Mutating a nanobody against a PIN family toxin

The target is a putative PIN family toxin component of a toxin-antitoxin system from Synechococcales.

Target sequence: MRRVRVFFDTNVLVSAFLARGLCADLLRLVLAEHTLVSSEVVISELREVLSRKGKLPIAQIHAIETFLRDQPIAPRPEQTLELGLIDADDEWVVASAVLIDADLFVTGDQGVLACVAPPIPIINPRGCWEQLRSPG

Starting nanobody, numbered sequentially along the chain: QVQLVESGGGLVQPGGSLRLSCAASGFTLEDYDNYWVRQAPGKGPEWLSHMNVFDDSTKYTDSVKGRFTISRDNAKNTLYLQMNSLKPDDTAVYYCVASDVEDGDKTYWGQGTQVTVSS

A model of the two together, with the target as the first chain:
Amino acid sequence: MRRVRVFFDTNVLVSAFLARGLCADLLRLVLAEHTLVSSEVVISELREVLSRKGKLPIAQIHAIETFLRDQPIAPRPEQTLELGLIDADDEWVVASAVLIDADLFVTGDQGVLACVAPPIPIINPRGCWEQLRSPG
Amino acid sequence: QVQLVESGGGLVQPGGSLRLSCAASGFTLEDYDNYWVRQAPGKGPEWLSHMNVFDDSTKYTDSVKGRFTISRDNAKNTLYLQMNSLKPDDTAVYYCVASDVEDGDKTYWGQGTQVTVSS
């Protein structure tokens, strides 16, 4: 059975690291049975979000960054994709997932999920969980 | 019982302003991603603005950036869209949307409010 290369958008990672719930369970499943991939674009956004919440010590943010850098990581792409998303920053995130050859892009962002003809399958965390743990 | 109710739409001249409101009941807006979406006649939905559930950061599509501002009053459990420098192309039904990061089945839409920009 081929391992799936799973790319989480920034908010999915925030939810996975800061809360107990589906995103945390999904991250553990991916690490155990599949491949977590990410990018410098996501790491940069994640650092900003965790700092802006104003609650995480710098040491904890650094530990999370170190963990992510142990995974396959794409550099920032040289150009974005023209996907018509709400924000060009989201297009940079999707472009980095294409660059790292992700099989699935996981997001809870309804604007990104509404993307027409995406370059990679875009799926929400619930859908990803059900797809990856399904025997058939 | 979960409900989102938009208000504040109407007829306005080009260059004018409107403030849309979206009152939520049955759940707390602050715990969800919040969006404004519009649908013009004969077009698909356009996702205009997003307020992030984790840090309340805001993002806007290029067509409204600099003219529209999303905001939320947590005490009133109400989302707003301040629309300035309105253009005829902004004519549409405007919807507020609240969506859970993990469970897409927890996505709630309002009924929409009509905005018409015409001389």
């Amino acid at each position: 059975m081929r391992r799936v290369r799973v790319f989480f958008d920034t908010n999915v990672l925030v939810s996975a690291f800061l809360a107990r719930g589906l995103c945390a369970d999904l991250l553990r499943l991916v690490l155990a049975e599949h491949t977590l991939v990410s990018s410098e674009v996501v790491i940069s956004e994640l650092r900003e979000v965790l700092s802006r919440k104003g609650k995480l010590p710098i040491a904890q943010i650094h530990a999370i960054e170190t963990f992510l850098r142990d995974q396959p990581i794409a550099p920032r792409p040289e150009q974005t994709l023209e996907l018509g998303l709400i924000d060009a920053d989201d297009e940079w995130v999707v472009a980095s997932a294409v660059l790292i050859d992700a099989d699935l892009f996981v997001t809870g962002d309804q604007g990104v999920l509404a993307c027409v003809a995406p370059p990679i399958p875009i799926i929400n965390p619930r859908g990803c969980w059900e797809q990856l743990r399904s025997p058939g | 019982q979960v409900q989102l109710v938009e208000s504040g739409g109407g007829l306005v001249q080009p260059g004018g302003s409107l403030r849309l409101s979206c009152a939520a009941s049955g759940f707390t807006l602050e715990d969800y991603d919040n969006y404004w979406v519009r649908q013009a006649p004969g077009k698909g939905p356009e996702w205009l603005s997003h307020m992030n559930v984790f840090d309340d950061s805001t993002k806007y599509t290029d067509s409204v950036k600099g003219r529209f501002t999303i905001s939320r009053d947590n005490a009133k459990n109400t989302l707003y869209l301040q629309m300035n420098s309105l253009k005829p192309d902004d004519t549409a039904v405007y919807y507020c949307v609240a969506s859970d990061v993990e469970d897409g089945d927890k996505t709630y839409w309002g009924q929409g409010t009509q905005v018409t920009v015409s001389s």

All structures and effects described here are computed predictions rather than measurements.

We begin with D55L in the binder's CDR2, where Asp55 rests against the target's Arg52 and forms a salt bridge with it. Predicted binding goes up, and this variant becomes the working design. Leu55 packs against the target's Thr10, Asn11 and Val49, and its backbone hydrogen bonds to Arg52. Hydrogen bonds from the binder's Tyr35 and Asn52 drop out, while its His50 and Asp56 pick up contacts. Nonpolar packing here seems to be worth more than the salt bridge, which is plausible because charges near the surface are already well satisfied by water.

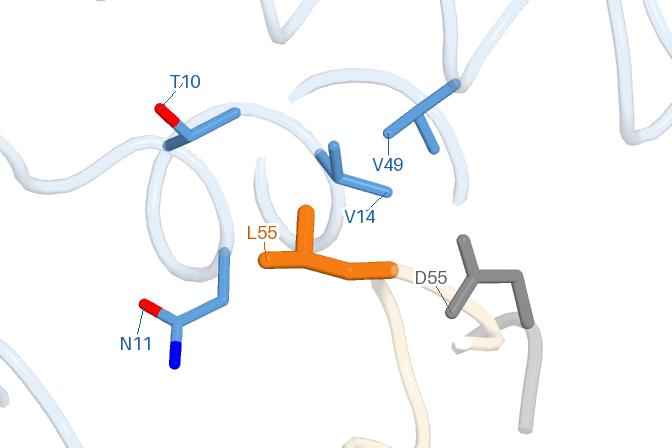
D55L beside the target's Thr10, Asn11, Val14 and Val49, with the old binder laid onto the new pose, the old side chain gray, the new one orange and target residues blue. The close-ups each come from a single predicted structure, whose polar contacts are dashed; the description keeps to bonds found in a majority of the models.

Next comes E102P in CDR3. Glu102 hydrogen bonds to the target's Ser15 and to the backbones of Leu22, Cys23 and Arg126, and packs against Leu22 and Cys23. Our calculations indicate that the mutation strongly favors complex formation, so it is carried forward. Pro102 gives up those hydrogen bonds and simply sits against Ser15 and Cys23, while the binder's Phe54 trades contact with Ser15 for Val49. Proline probably helps by restricting the loop's shape and sparing it the cost of partly burying a charge.

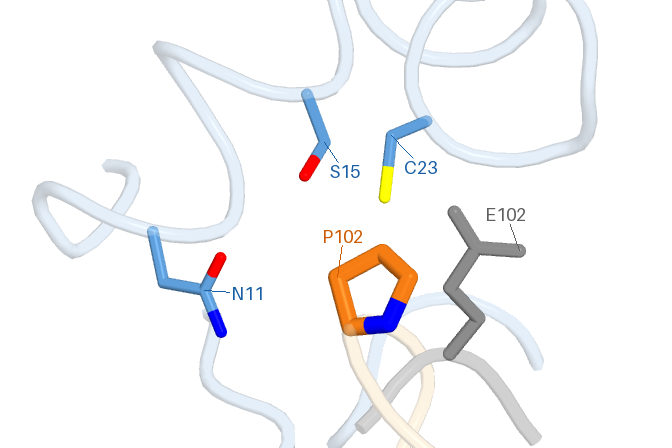
E102P with the target's Asn11, Ser15 and Cys23, the old binder laid onto the new pose.

D103N removes the charge from the neighboring CDR3 residue, Asp103, which leans on the target's Leu22. The expectation is that binding is essentially unchanged, and the working design keeps aspartate. Asn103 leans on Leu22 too. The two side chains are nearly the same shape, so the charge appears to matter little.

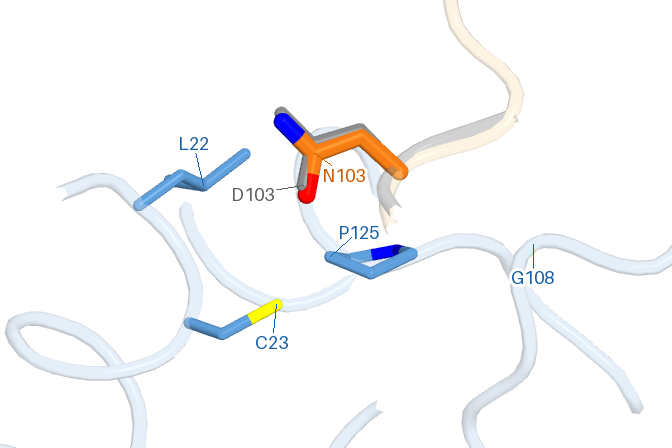
D103N with the target's Leu22, Cys23, Gly108 and Pro125.

T107V alters Thr107 in CDR3, which both packs against and hydrogen bonds to the target's Gln110. Predicted affinity improves on the working design, and the mutation joins D55L and E102P. Val107 keeps the packing without the hydrogen bond. Elsewhere, the binder's Tyr35 lets go of Asp109 and its Asp56 loses a salt bridge to Lys53, while Leu55 recovers its backbone bond to Arg52. Valine has a methyl where threonine has a hydroxyl, so it may provide the same fit at a lower cost in shed water.

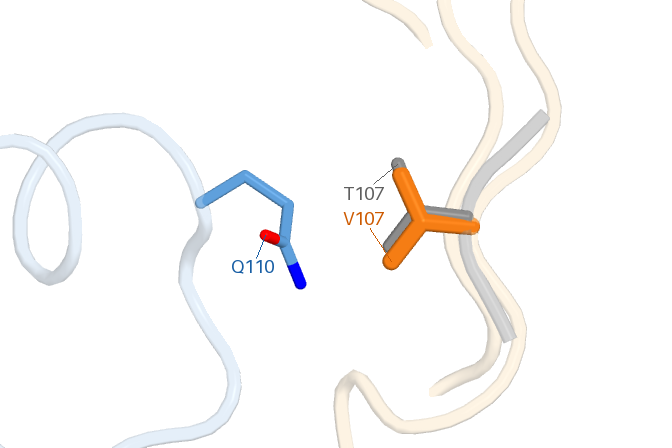
T107V with the target's Gln110.

V53Y puts a large aromatic side chain in CDR2, where Val53 only grazes the target's Lys53. With this mutation, the complex is predicted to form less readily, and valine stays. Tyr53 does pack against Lys53 and hydrogen bond to it through the backbone, and the binder's Asp56 gains salt bridges to Arg52 and Lys53. However, the adjacent Phe54 comes away from the target's Thr10, Val14 and Val49. The new contacts apparently fail to pay for that lost packing.

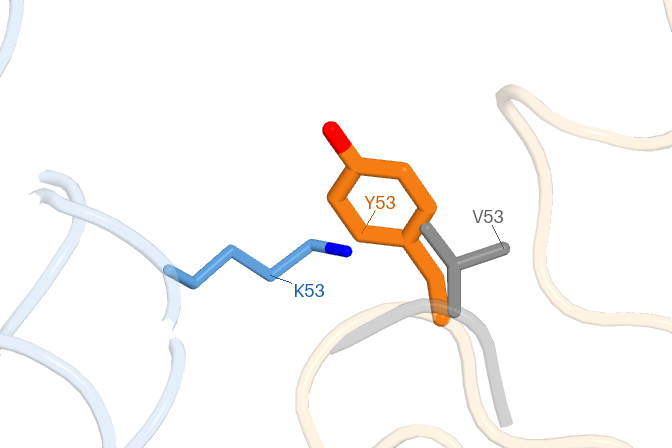
V53Y with the target's Lys53.

H50N changes His50 in CDR2, which lies against the target's Ile86. The modelled binder now engages the target less readily, so the mutation is dropped. Asn50 still touches Ile86, and the contacts offer no clear explanation. A ring may simply cover an isoleucine better than a small amide does.

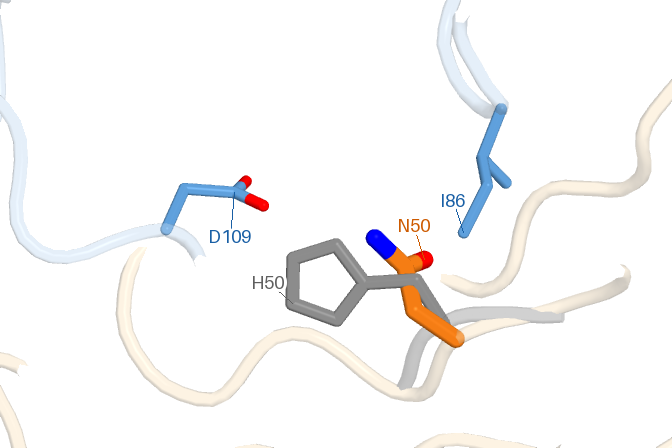
H50N with the target's Ile86 and Asp109.

D103S returns to the CDR3 aspartate that rests on the target's Leu22. Predicted binding goes down, and Asp103 remains. Ser103 touches Pro125 instead of Leu22. Despite some polar contacts gained elsewhere, the binder's Gly104 loses a backbone hydrogen bond to Asn124, and Phe54 leaves Thr10. Since asparagine is tolerated, the likely requirement is a side chain long enough to stay on Leu22 and hold the loop in place.

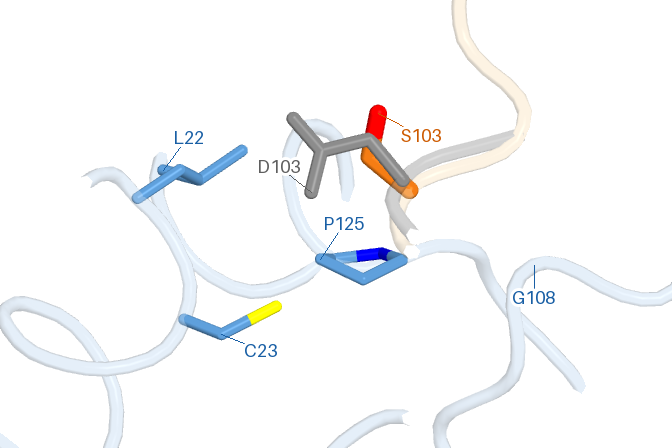
D103S with the target's Leu22, Cys23, Gly108 and Pro125.

F54Y adds a hydroxyl to Phe54, the CDR2 ring that packs against the target's Thr10, Asn11, Val14 and Val49. The calculations indicate that this disfavors complex formation, and it is set aside. Tyr54 retains only Asn11, although the binder's Val53 gains a backbone hydrogen bond to Lys53. This largely nonpolar patch probably has no room or partner for a hydroxyl, so the ring shifts away from the valines.

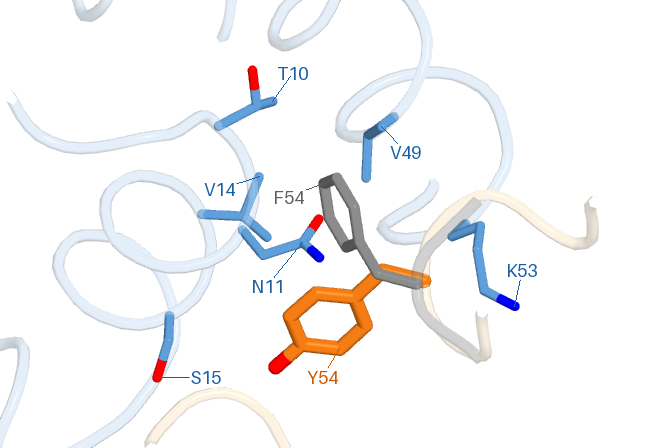
F54Y with the target's Thr10, Asn11, Val14, Ser15, Val49 and Lys53.

Y35N shrinks Tyr35 in CDR1, which packs against the target's Gln110 and hydrogen bonds to its backbone. Binding is expected to weaken sharply, and the working design is unchanged. Asn35 makes no lasting contact with the target. The binder's Ser99 also loses its hydrogen bond to Gln110 and Phe54 leaves Thr10, while Pro102 finds new contacts with Val12 and Gly108. Removing the large side chain likely leaves a gap that unsettles the surrounding interface.

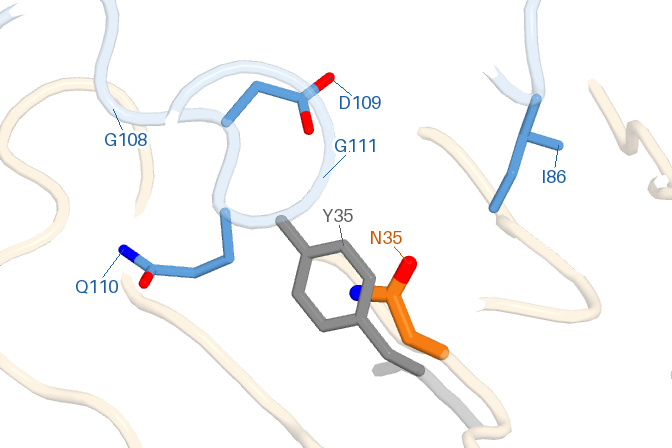
Y35N with the target's Ile86, Gly108, Asp109, Gln110 and Gly111.

D105K reverses the charge of Asp105 in CDR3, which packs against the target's Arg126 and forms a salt bridge with it. Predicted affinity falls far below that of the working design, so aspartate stays. Lys105 places a positive charge close to the arginine, and the binder's Phe54 loses Thr10 and Val49. Turning an attraction into a repulsion is the most likely cause.

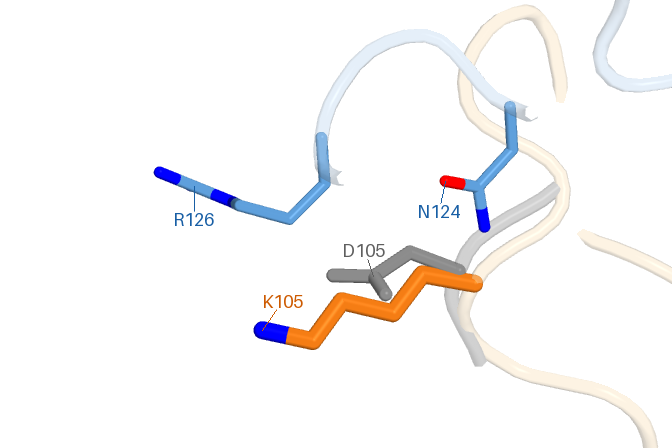
D105K with the target's Asn124 and Arg126.

S99G removes the side chain of Ser99 in CDR3, which touches and hydrogen bonds to the target's Gln110. The complex is predicted to form about as readily as before, and serine is retained. Gly99 hardly reaches Gln110. Meanwhile, the target's Asp109 gains a hydrogen bond from the binder's Tyr35 but also has the like-charged Asp33 nearby. Either the serine's hydrogen bond contributes little or these shifts make up for it.

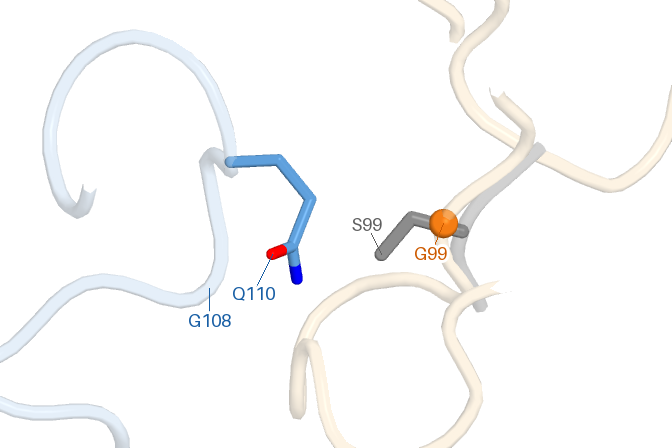
S99G with the target's Gly108 and Gln110.

S99K replaces that same serine, next to the target's Gln110, with a long, positively charged side chain. In the model the binder now binds far less readily, and the mutation is discarded. The prediction settles on no reliable arrangement of the complex, so there are no new contacts to interpret. Given that glycine is tolerated, a reasonable inference is that this site has little room for bulk or charge.

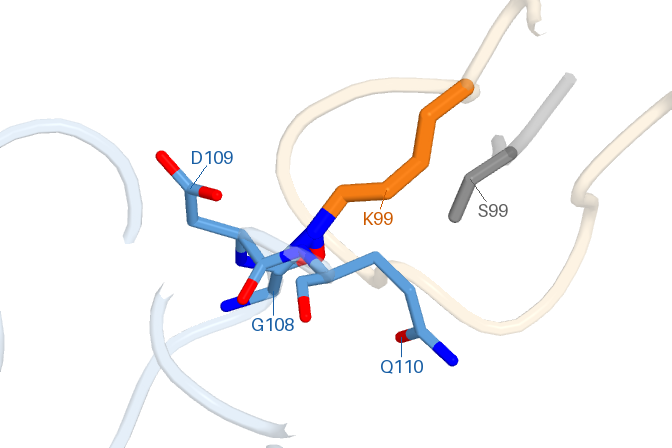
S99K with the target's Gly108, Asp109 and Gln110.

Y35F keeps the CDR1 ring that lies against the target's Gln110 but removes the hydroxyl that bonds to its backbone. Predicted binding stays about level, and the working design keeps tyrosine. Phe35 packs against Ile86, Gln110 and Gly111, the last of which the binder's Trp47 no longer touches. Together with Y35N, this suggests that the ring is what matters, and that its packing can stand in for the hydrogen bond.

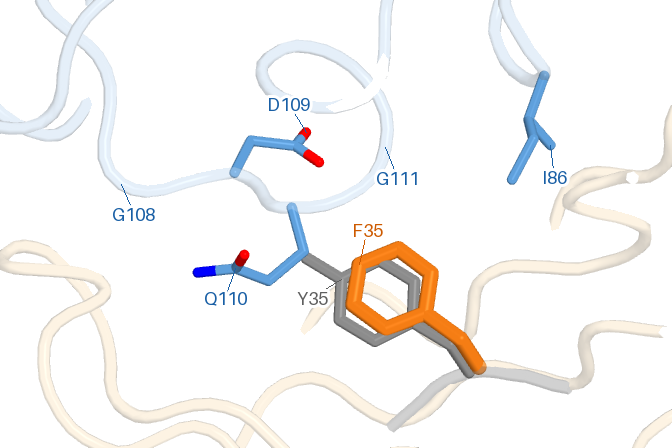
Y35F with the target's Ile86, Gly108, Asp109, Gln110 and Gly111.

D56F places an aromatic ring at Asp56 in CDR2, which only brushes the target's Arg52. Our calculations indicate that complex formation becomes less favorable, so the mutation is not kept. Phe56 packs against Lys53, but the binder's Leu55 loses its backbone hydrogen bond to Arg52. An acid probably suits this positively charged stretch better, even without a steady salt bridge.

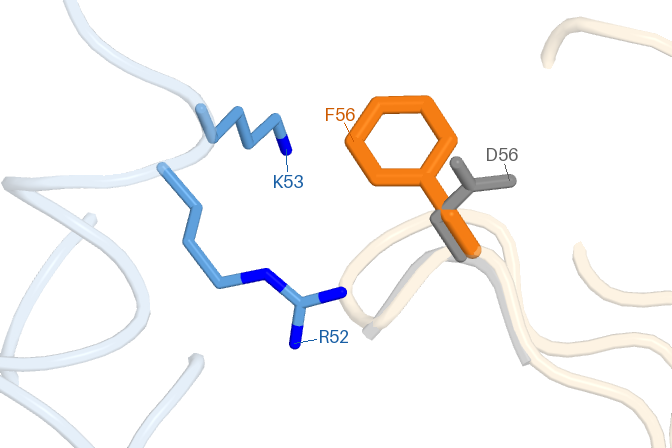
D56F with the target's Arg52 and Lys53.

P102L exchanges one nonpolar CDR3 residue for another, at a point where Pro102 now sits against the target's Asn11, Ser15 and Cys23. The forecast is much weaker binding, and proline stays. Leu102 makes only glancing contact with Ser15 and Cys23. The binder's Gly104 loses its bond to Asn124 and Phe54 leaves Thr10 and Val49, while Val53 and Asp103 pick up other contacts. With both glutamate and leucine faring much worse, proline's advantage likely comes from its compact ring and constrained backbone rather than from nonpolar character alone.

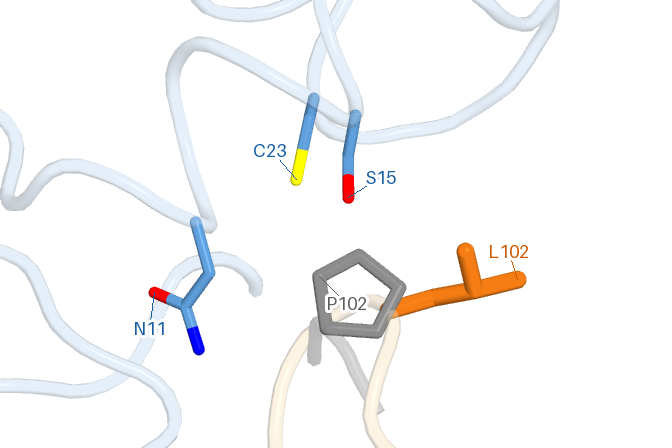
P102L with the target's Asn11, Ser15 and Cys23.

D105E lengthens the CDR3 acid that pairs with the target's Arg126. Predicted affinity shows no real departure from the working design, which keeps Asp105. Glu105 preserves both the packing and the salt bridge. Set beside D105K, this suggests that the sign of the charge matters more than the exact reach.

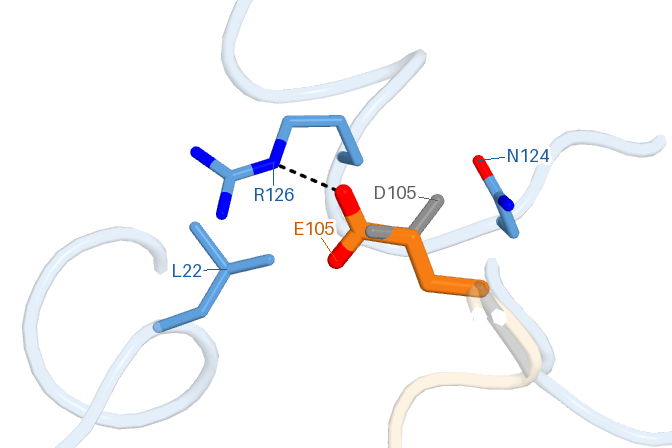
D105E with the target's Leu22, Asn124 and Arg126.

L55N puts a polar side chain of similar size in place of Leu55 in CDR2, which in the working design packs against the target's Glu45 and hydrogen bonds through its backbone to Arg52. The complex is predicted to form less readily, and leucine is kept. Asn55 scarcely meets Arg52, and the binder's Phe54 moves from Thr10, Val14 and Val49 toward Lys53. Leucine outperforms both aspartate and asparagine here, perhaps because a nonpolar neighbor helps keep Phe54 seated.

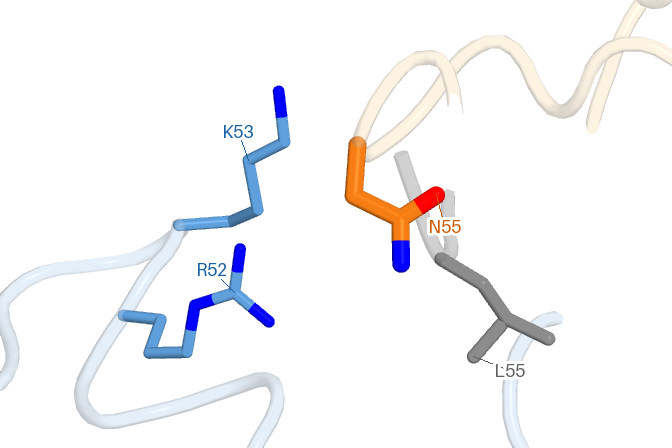
L55N with the target's Arg52 and Lys53, the old binder laid onto the new pose.

The best design overall is D55L + E102P + T107V. It is predicted to bind far better than the starting nanobody, and its interface is modelled with confidence.

Final sequence: QVQLVESGGGLVQPGGSLRLSCAASGFTLEDYDNYWVRQAPGKGPEWLSHMNVFLDSTKYTDSVKGRFTISRDNAKNTLYLQMNSLKPDDTAVYYCVASDVPDGDKVYWGQGTQVTVSS

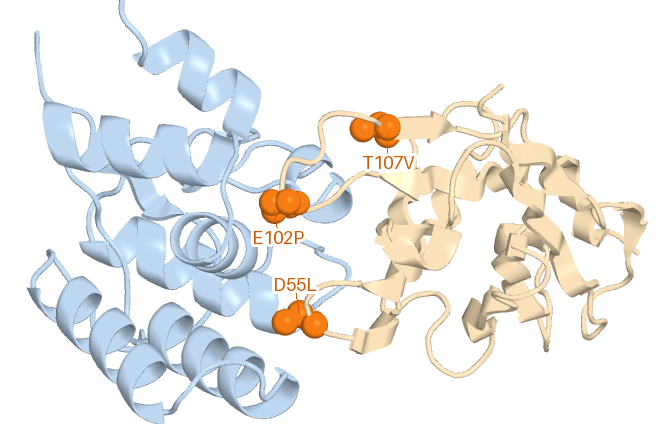
The whole final complex, with the target pale blue, the binder pale orange and the side chains that differ from the start as orange spheres.

Against this target, the predictions favor close packing over additional polar contacts. In the binder's CDR2, they favor phenylalanine at 54 on the target's Thr10, Asn11, Val14 and Val49, with leucine beside it at 55. Around the target's Gln110, they favor an aromatic ring at binder position 35, a small residue at 99 and valine at 107. The target's Ile86 is covered by the binder's His50, which does better than asparagine, and by framework Trp47, which also reaches Gln110, Gly111 and Ala114 but is untested here. The rest of CDR3 does best with proline at 102 against the target's Asn11, Ser15 and Cys23, aspartate or asparagine at 103 against Leu22, and either acid at 105 facing Arg126.

The predictions argue most strongly against lysine at binder positions 99 and 105, losing the ring at 35 and replacing the proline at 102. They also disfavor a hydroxyl on the ring at 54, small polar residues at 55, serine at 103 and large aromatics at 53 or 56. Many of the variants predicted to bind more weakly pull Phe54 partly off its patch, so any new contact is best judged alongside the packing it disturbs.